Biochemist: The surface this nanobody covers, on a DUF1993 domain-containing protein from Phenylobacterium sp., is a largely hydrophobic helical patch flanked by loops.

The target sequence is MNPLSFQAMVVINFSKQWPARVAGLEVPESIDETLDLAGYKAEIAKAKDWLAGLTAEKLAGREDVPVTFNLGMMEPTLPGQTWLTGFSTTNVYFHLSIAYAILRARGVPLGKPDMFAGGL

The starting nanobody is QVQLAESGGGLVQPGGSLRLSCSASGGTSSLSSMGWYRQAPGKQRELVASIYLKGDGRTNYADSVKGRFTISRDNVEKRVYLEMNNLKPEDTAVYYCNAQSIYRPYWGQGTQVTVSS

Structure prediction before any mutation:
Amino acid sequence: MNPLSFQAMVVINFSKQWPARVAGLEVPESIDETLDLAGYKAEIAKAKDWLAGLTAEKLAGREDVPVTFNLGMMEPTLPGQTWLTGFSTTNVYFHLSIAYAILRARGVPLGKPDMFAGGL
Amino acid sequence: QVQLAESGGGLVQPGGSLRLSCSASGGTSSLSSMGWYRQAPGKQRELVASIYLKGDGRTNYADSVKGRFTISRDNVEKRVYLEMNNLKPEDTAVYYCNAQSIYRPYWGQGTQVTVSS
């Protein structure tokens, strides 16, 4: 199992980069997985600001635009909506859940309700 | 997680040759490609060559090095090589090994290549 720092890096990177790839925008640079806590908090704040600027019109018409990405074992071409809602969203929640599990194993009192802290 | 170690840089006269090597260790199963970038003083880092780690090993080269440089891989040892022939002063730079995963890129510390008479 990769450490908490890796889980946070993937959540932050994928949350920006996959919407950018699907929208045909310049893809934000990856963050390092070796930041301290203050570094991660700063990168989360920057990612939230970037996402606030991602308007519906930037994604309009992108649902079926093919995107090709090298996954290592394969390099599929899939519709933009499949990448974003299937691949990226699944990965974000997978790694976020691992981050929760690591924190719980260290005694932080987290539970399922905390997964909804961002709202419904 | 992934660590990259470069070797093979040095000083060489114009027209000479060098061979760079890069090994990857750590969590290498997620790596999709490896390659080399270079950065000369006062310039931006630029792609030199890349190779896919799966399939036939599709390669990509910068126009400035085509026909002179060759990238190759050793999948068993998780290693890539850059054969650099007919070197020119404009090839002088720090050469960085790069590895791409689906999550993020990884970089080596760099190895200096100097082409000077």
């Amino acid at each position: 199992m990769n450490p908490l720092s890796f889980q946070a890096m993937v959540v932050i990177n994928f949350s920006k980069q996959w919407p950018a790839r699907v929208a045909g925008l310049e893809v934000p640079e990856s963050i390092d997985e070796t930041l301290d806590l203050a570094g991660y908090k700063a990168e989360i704040a920057k990612a939230k600001d970037w996402l606030a600027g991602l308007t519906a019109e930037k994604l309009a018409g992108r649902e079926d635009v093919p995107v090709t990405f090298n996954l290592g074992m394969m390099e599929p071409t899939l519709p933009g909506q499949t990448w974003l809602t299937g691949f990226s969203t699944t990965n974000v929640y997978f790694h976020l859940s691992i981050a929760y599990a690591i924190l719980r194993a260290r005694g932080v009192p987290l539970g399922k309700p905390d997964m909804f802290a961002g709202g419904l | 997680q992934v660590q990259l170690a470069e070797s093979g840089g040095g000083l060489v006269q114009p027209g000479g040759s060098l061979r760079l090597s890069c090994s990857a260790s750590g969590g290498t199963s997620s790596l999709s490609s490896m390659g080399w970038y270079r950065q000369a003083p006062g310039k931006q880092r630029e792609l030199v060559a890349s190779i896919y780690l799966k399939g036939d090993g599709r390669t990509n080269y910068a126009d400035s090095v085509k026909g002179r440089f060759t990238i190759s891989r050793d999948n068993v040892e998780k290693r890539v090589y850059l054969e650099m022939n007919n070197l020119k002063p404009e090839d002088t730079a720090v050469y960085y090994c790069n590895a791409q995963s689906i999550y993020r890129p990884y970089w080596g510390q760099g190895t200096q290549v100097t082409v000077s008479s």

Numbering runs sequentially along each chain, with no antibody scheme. How do the two meet?

Structural biologist: The binder's CDR3 lies against the target's helical Phe6, Met9, Val10 and Phe14 and reaches an acidic loop around Asp32 and Glu33. CDR2 meets another target loop, running from Phe69 to Glu75. All the structures and outcomes here are computed, not measured.

Biochemist: Would P105D, in CDR3, hurt the binder's grip?

Structural biologist: No, predicted binding holds steady. Pro105 only grazes the target's Ser30, whereas aspartate hydrogen bonds to it through both backbone and side chain. Other contacts shift both ways: the binder's Arg45 gains a salt bridge to target Glu29, while its Arg104 loses one to Glu33. The changes may cancel, and the start remains our working design.

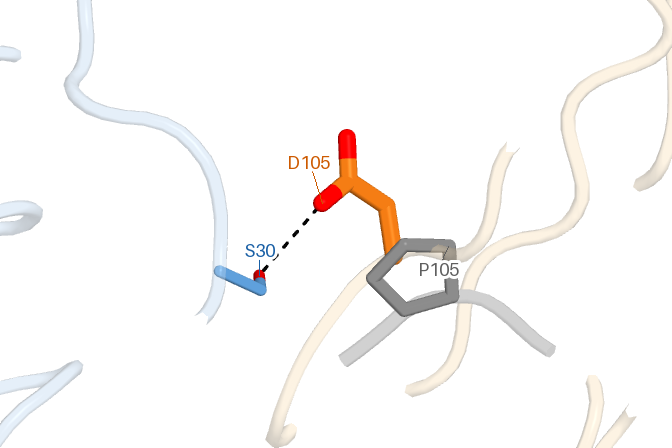
P105D beside target Ser30, with the old side chain gray, the new one orange and target residues blue. Throughout, dashed lines are the polar contacts of just the one model drawn; only those that persist from model to model count as bonds in the text.

Biochemist: How does S33T, in CDR1, alter recognition?

Structural biologist: Predicted recognition is unchanged. Threonine keeps a hydroxyl and adds a methyl, and like serine it merely brushes the target's Asn70. The binder's Tyr52 stops packing against target Glu75, at no apparent cost.

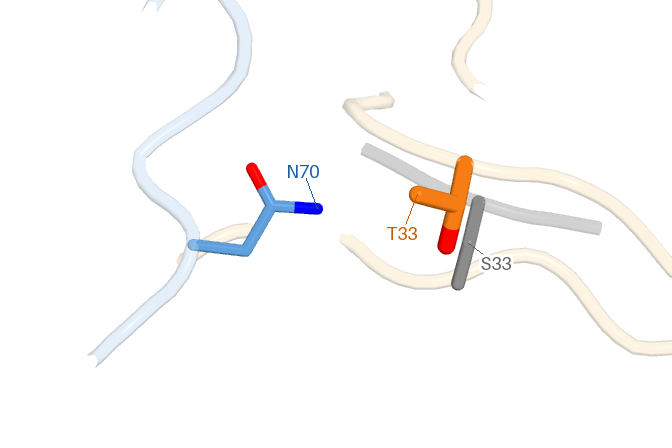
S33T near target Asn70.

Biochemist: Which binds more tightly, the CDR3 variant R104Y or the working design?

Structural biologist: The working design, by a wide predicted margin. Arg104 rests against the target's Met9 and forms salt bridges with Asp32 and Glu33. With tyrosine, no reliable binding position emerges, presumably because a neutral ring cannot complement that acidic loop.

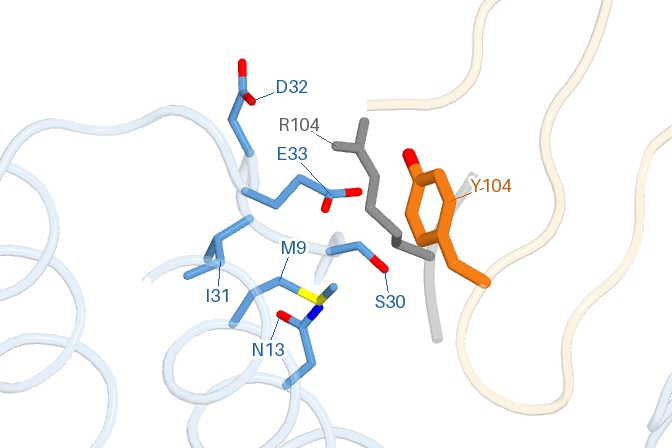
R104Y with target Met9, Asp32 and Glu33.

Biochemist: Would Y103R, next door, loosen the grip?

Structural biologist: Yes, predicted binding is far weaker. Tyr103 nestles against the target's Phe6, Val10 and Phe14, while its backbone hydrogen bonds to Asn13. The arginine variant cannot be placed with confidence. Burying a charge among those nonpolar side chains is probably costly.

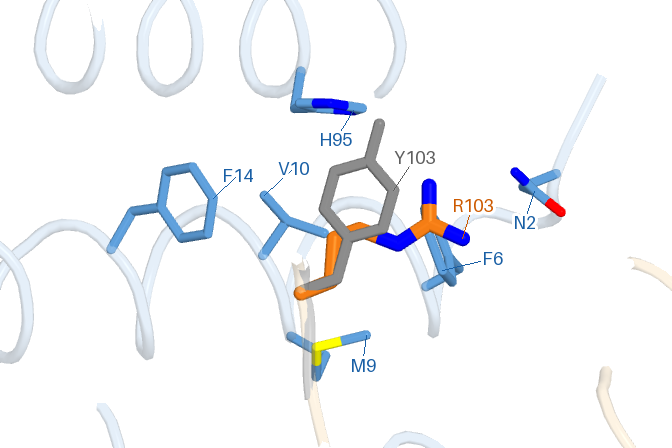
Y103R laid onto the earlier design's pose, near target Phe6, Val10 and Phe14.

Biochemist: What does K54Y, in CDR2, do to recognition?

Structural biologist: It is predicted to stay about the same. Lysine and tyrosine both lie against the target's Gly72 and Met73, which suggests this spot needs neither the charge nor the ring in particular.

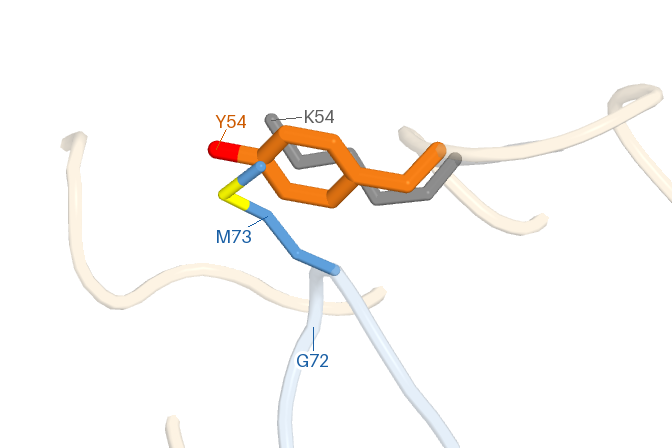
K54Y against target Gly72 and Met73.

Biochemist: Compare Y103E with the working design. Which holds tighter?

Structural biologist: The working design is expected to, by far. Glutamate removes the ring from the target's hydrophobic patch, and the model finds no convincing complex. A negative charge seems as unwelcome there as a positive one.

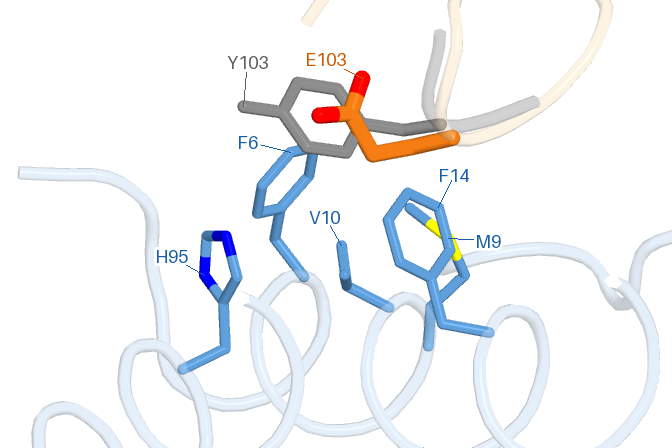
Y103E laid onto the earlier design's pose, near target Phe6, Val10 and Phe14.

Biochemist: Would Y103L hurt binding?

Structural biologist: Yes, the predicted loss is large, and again the binder has no dependable placement. Leucine is nonpolar, so hydrophobicity alone is not enough. The target's Phe6, Val10 and Phe14 probably call for the reach and flat face of an aromatic ring.

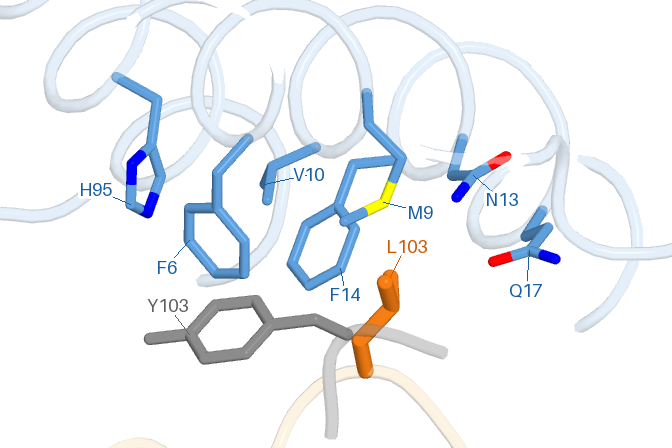
Y103L with target Phe6, Val10, Asn13 and Phe14.

Biochemist: How does S32L/I102Y/P105T affect recognition?

Structural biologist: It worsens sharply in the prediction. Beforehand, the binder's Ser32 in CDR1 skims the target's Asn70 to Gly72, Ile102 packs against Phe69 and Leu71, and Pro105 grazes Ser30. The variant yields no trustworthy arrangement, and this result cannot tell us which mutation is responsible.

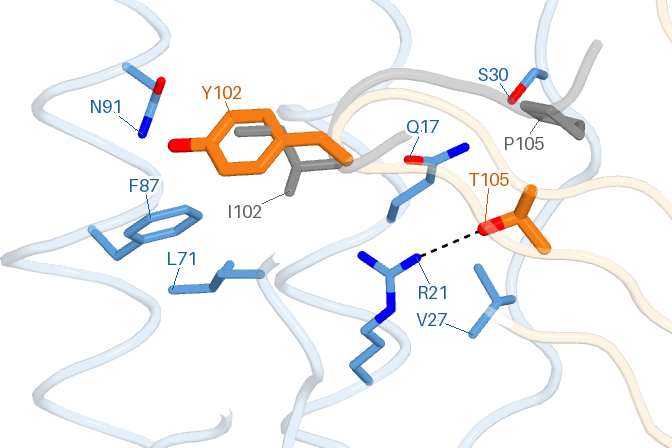
I102Y and P105T from this variant, with target Arg21, Val27, Ser30, Leu71 and Phe87.

Biochemist: Which binds more tightly, S33T/Y52R/Q100D or the working design?

Structural biologist: The variant is predicted to, and it becomes the working design. Thr33 now hydrogen bonds to the target's Asn70. In CDR2, arginine replaces Tyr52's hydrogen bond to target Glu75 with a salt bridge. Position 100 in CDR3 has no lasting contact before or after, and the binder's Tyr103 loses its backbone bond to Asn13. S33T alone was neutral and the others are not isolated here, so the gain belongs to the combination.

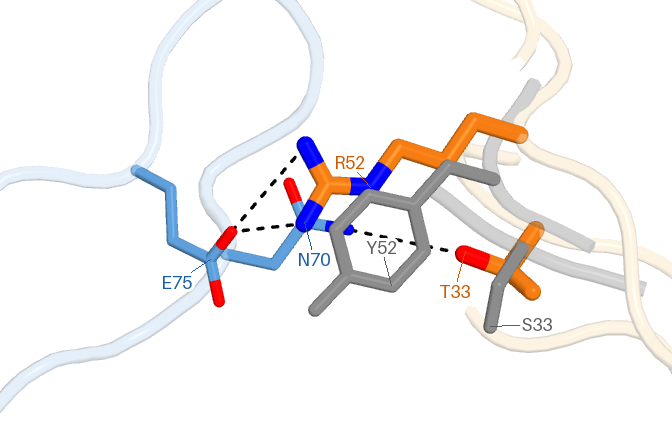
Y52R and S33T with target Asn70 and Glu75.

Biochemist: Would I102F weaken the grip?

Structural biologist: Yes, greatly, according to the prediction. Phenylalanine keeps isoleucine's contacts with the target's Phe69 and Leu71 and adds Phe14 and Phe87, while the binder's Tyr103 gains a hydrogen bond to His95. Those contacts look favorable and do not explain the loss.

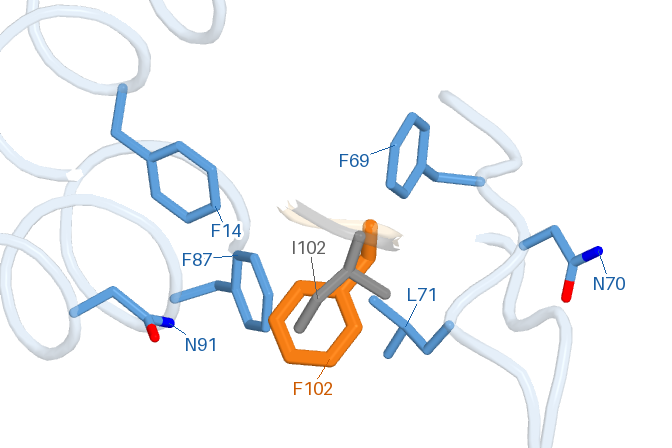
I102F among target Phe14, Phe69, Leu71 and Phe87.

Biochemist: How does P105T by itself alter recognition?

Structural biologist: Predicted recognition improves, and we carry it forward. Where proline hardly reached the target's Ser30, threonine bonds to it through the backbone, hydrogen bonds to Arg21 and packs against Val27. The binder's Arg45 also gains a salt bridge to Glu26, though its Thr33 lets go of Asn70. Replacing proline frees a backbone NH, but aspartate did that without benefit in the starting design. Threonine's pairing of a hydroxyl with a methyl may be the difference.

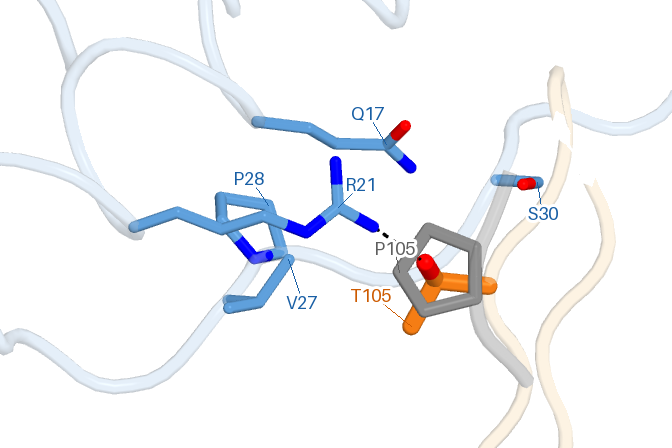
P105T with target Arg21, Val27 and Ser30, the old binder laid onto the new pose.

Biochemist: Compare L31F, in CDR1, with the working design. Which is tighter?

Structural biologist: L31F, in the prediction, so it joins the working design. Neither leucine nor phenylalanine holds a steady contact with the target. However, the backbones of the binder's Ser32 and Lys54 now hydrogen bond to target Asn70, and Lys54 regains contact with Gly72. The ring may act indirectly, by settling the binder's loops.

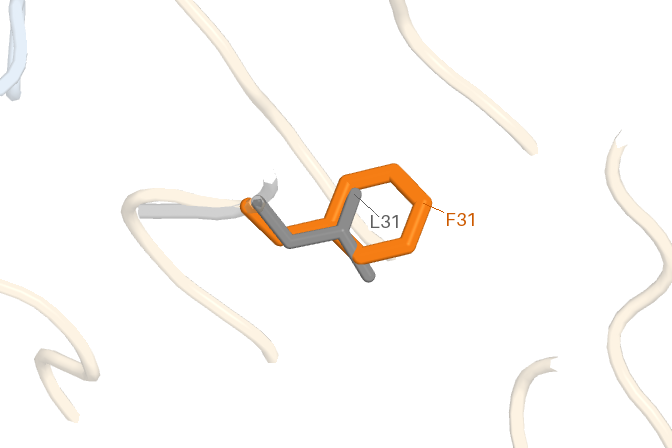
L31F, with no target residue close enough to draw.

Biochemist: Would S32L alone hurt the grip?

Structural biologist: Yes, modelled binding drops steeply. Leucine spreads across the target's Asn70, Leu71 and Gly72, but serine's backbone bond to Asn70 disappears, as does the salt bridge from the binder's Arg45 to Glu26. New contacts with the acidic loop do not compensate. The bulk probably shifts the binder, which could also account for the poor showing of S32L/I102Y/P105T.

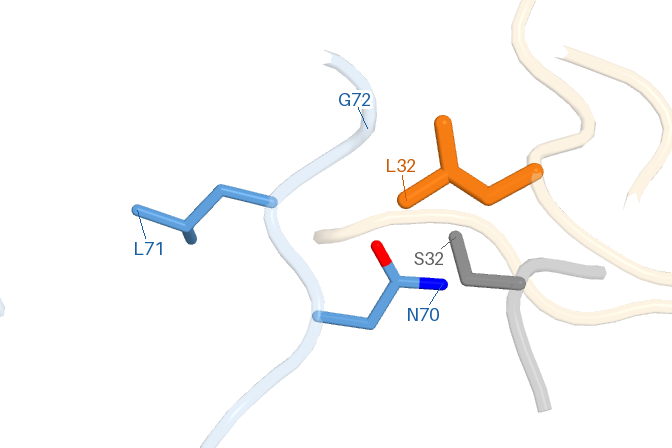
S32L against target Asn70, Leu71 and Gly72.

Biochemist: How does Y103R affect recognition in the current working design?

Structural biologist: It is again predicted to be far worse, with no credible complex. Tyr103 by now touches the target's Met9 as well as Phe6, Val10 and Phe14. The gains elsewhere apparently cannot make up for losing it.

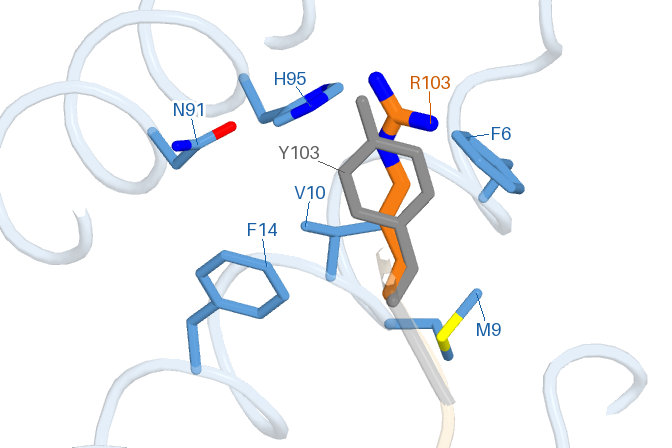
Y103R with target Phe6, Met9, Val10 and Phe14.

Biochemist: Which binds more tightly, I102Y or the working design?

Structural biologist: I102Y is the predicted winner, and we keep it. Isoleucine here touches the target's Leu71 and Phe87. Tyrosine retains both and extends to Phe14 and Met73, plausibly filling the space better. Yet phenylalanine made similar contacts and did badly, so a ring alone is no explanation. The hydroxyl may matter, or the P105T and L31F mutations added since, and these variants cannot separate the two.

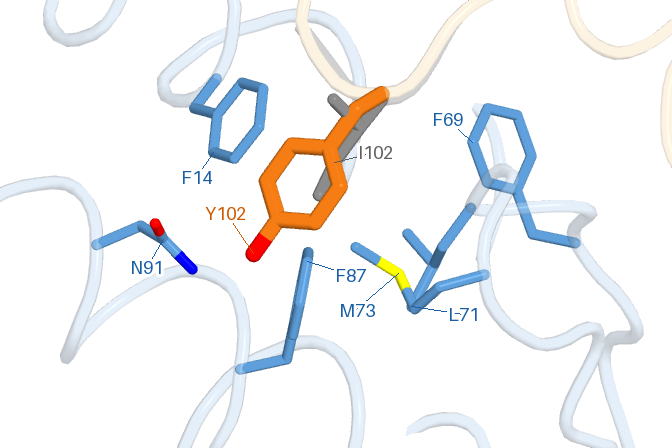
I102Y among target Phe14, Leu71, Met73 and Phe87.

Biochemist: Would Y106E, in CDR3, hurt binding?

Structural biologist: Yes, it is expected to weaken binding severely. Tyr106 lies against the target's Glu29 and Ser30. Glutamate gives up that packing and puts a negative charge near Glu29, and the binder's Trp107 loses its backbone bond to that residue. Repulsion is a likely contributor.

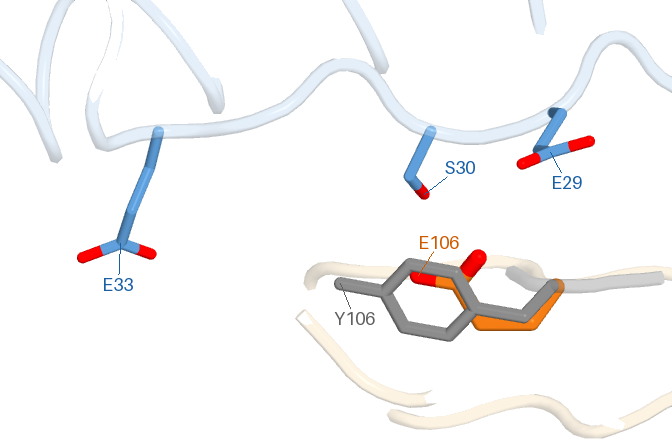
Y106E near target Glu29, Ser30 and Glu33.

Biochemist: How does R52S alter recognition?

Structural biologist: Predicted recognition is essentially unchanged, so arginine stays. Serine gives up the packing and salt bridge with the target's Glu75 and hydrogen bonds to Asn70 instead, while the binder's Lys54 loses its own bond to Asn70. That salt bridge therefore seems dispensable.

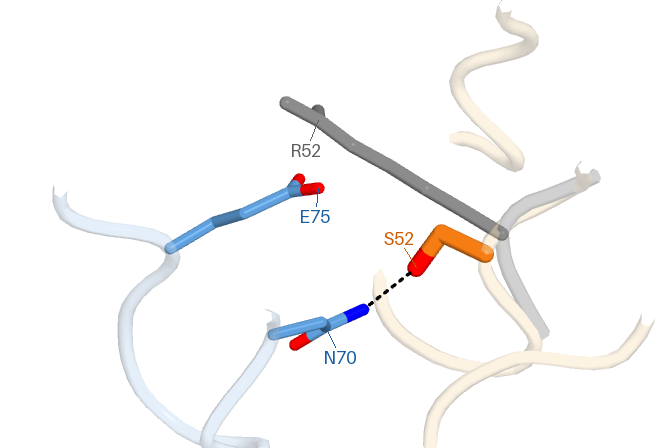
R52S with target Asn70 and Glu75.

Biochemist: Which design comes out best overall?

Structural biologist: The one carrying L31F/S33T/Y52R/Q100D/I102Y/P105T. It is predicted to bind far better than the start, with a confidently modelled interface.

Its sequence is QVQLAESGGGLVQPGGSLRLSCSASGGTSSFSTMGWYRQAPGKQRELVASIRLKGDGRTNYADSVKGRFTISRDNVEKRVYLEMNNLKPEDTAVYYCNADSYYRTYWGQGTQVTVSS

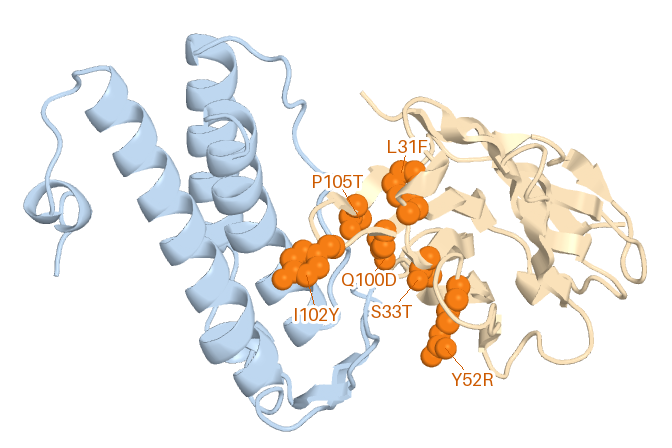
The final complex, with the target pale blue, the binder pale orange and side chains that differ from the start as orange spheres.

Biochemist: So what does this target want from a binder?

Structural biologist: The predictions favor an interface carried by CDR3. They want Tyr103 on the target's Phe6, Val10 and Phe14, and Tyr102 against Phe14, Leu71, Met73 and Phe87. Along the target's acidic loop, they favor the positive Arg104 beside Glu33, the small, polar Thr105 reaching Arg21, Val27 and Ser30, and the uncharged ring of Tyr106 over Glu29. In CDR1, they prefer a small Ser32 next to target Asn70, with Phe31 apparently helping indirectly. Binder positions 52 and 54 look more tolerant.

They disfavor a charge or leucine at binder position 103, tyrosine in place of Arg104, an acid at 106, leucine's bulk at 32 and, in the one setting tried, phenylalanine at 102. Extra contacts alone do not guarantee better predicted binding.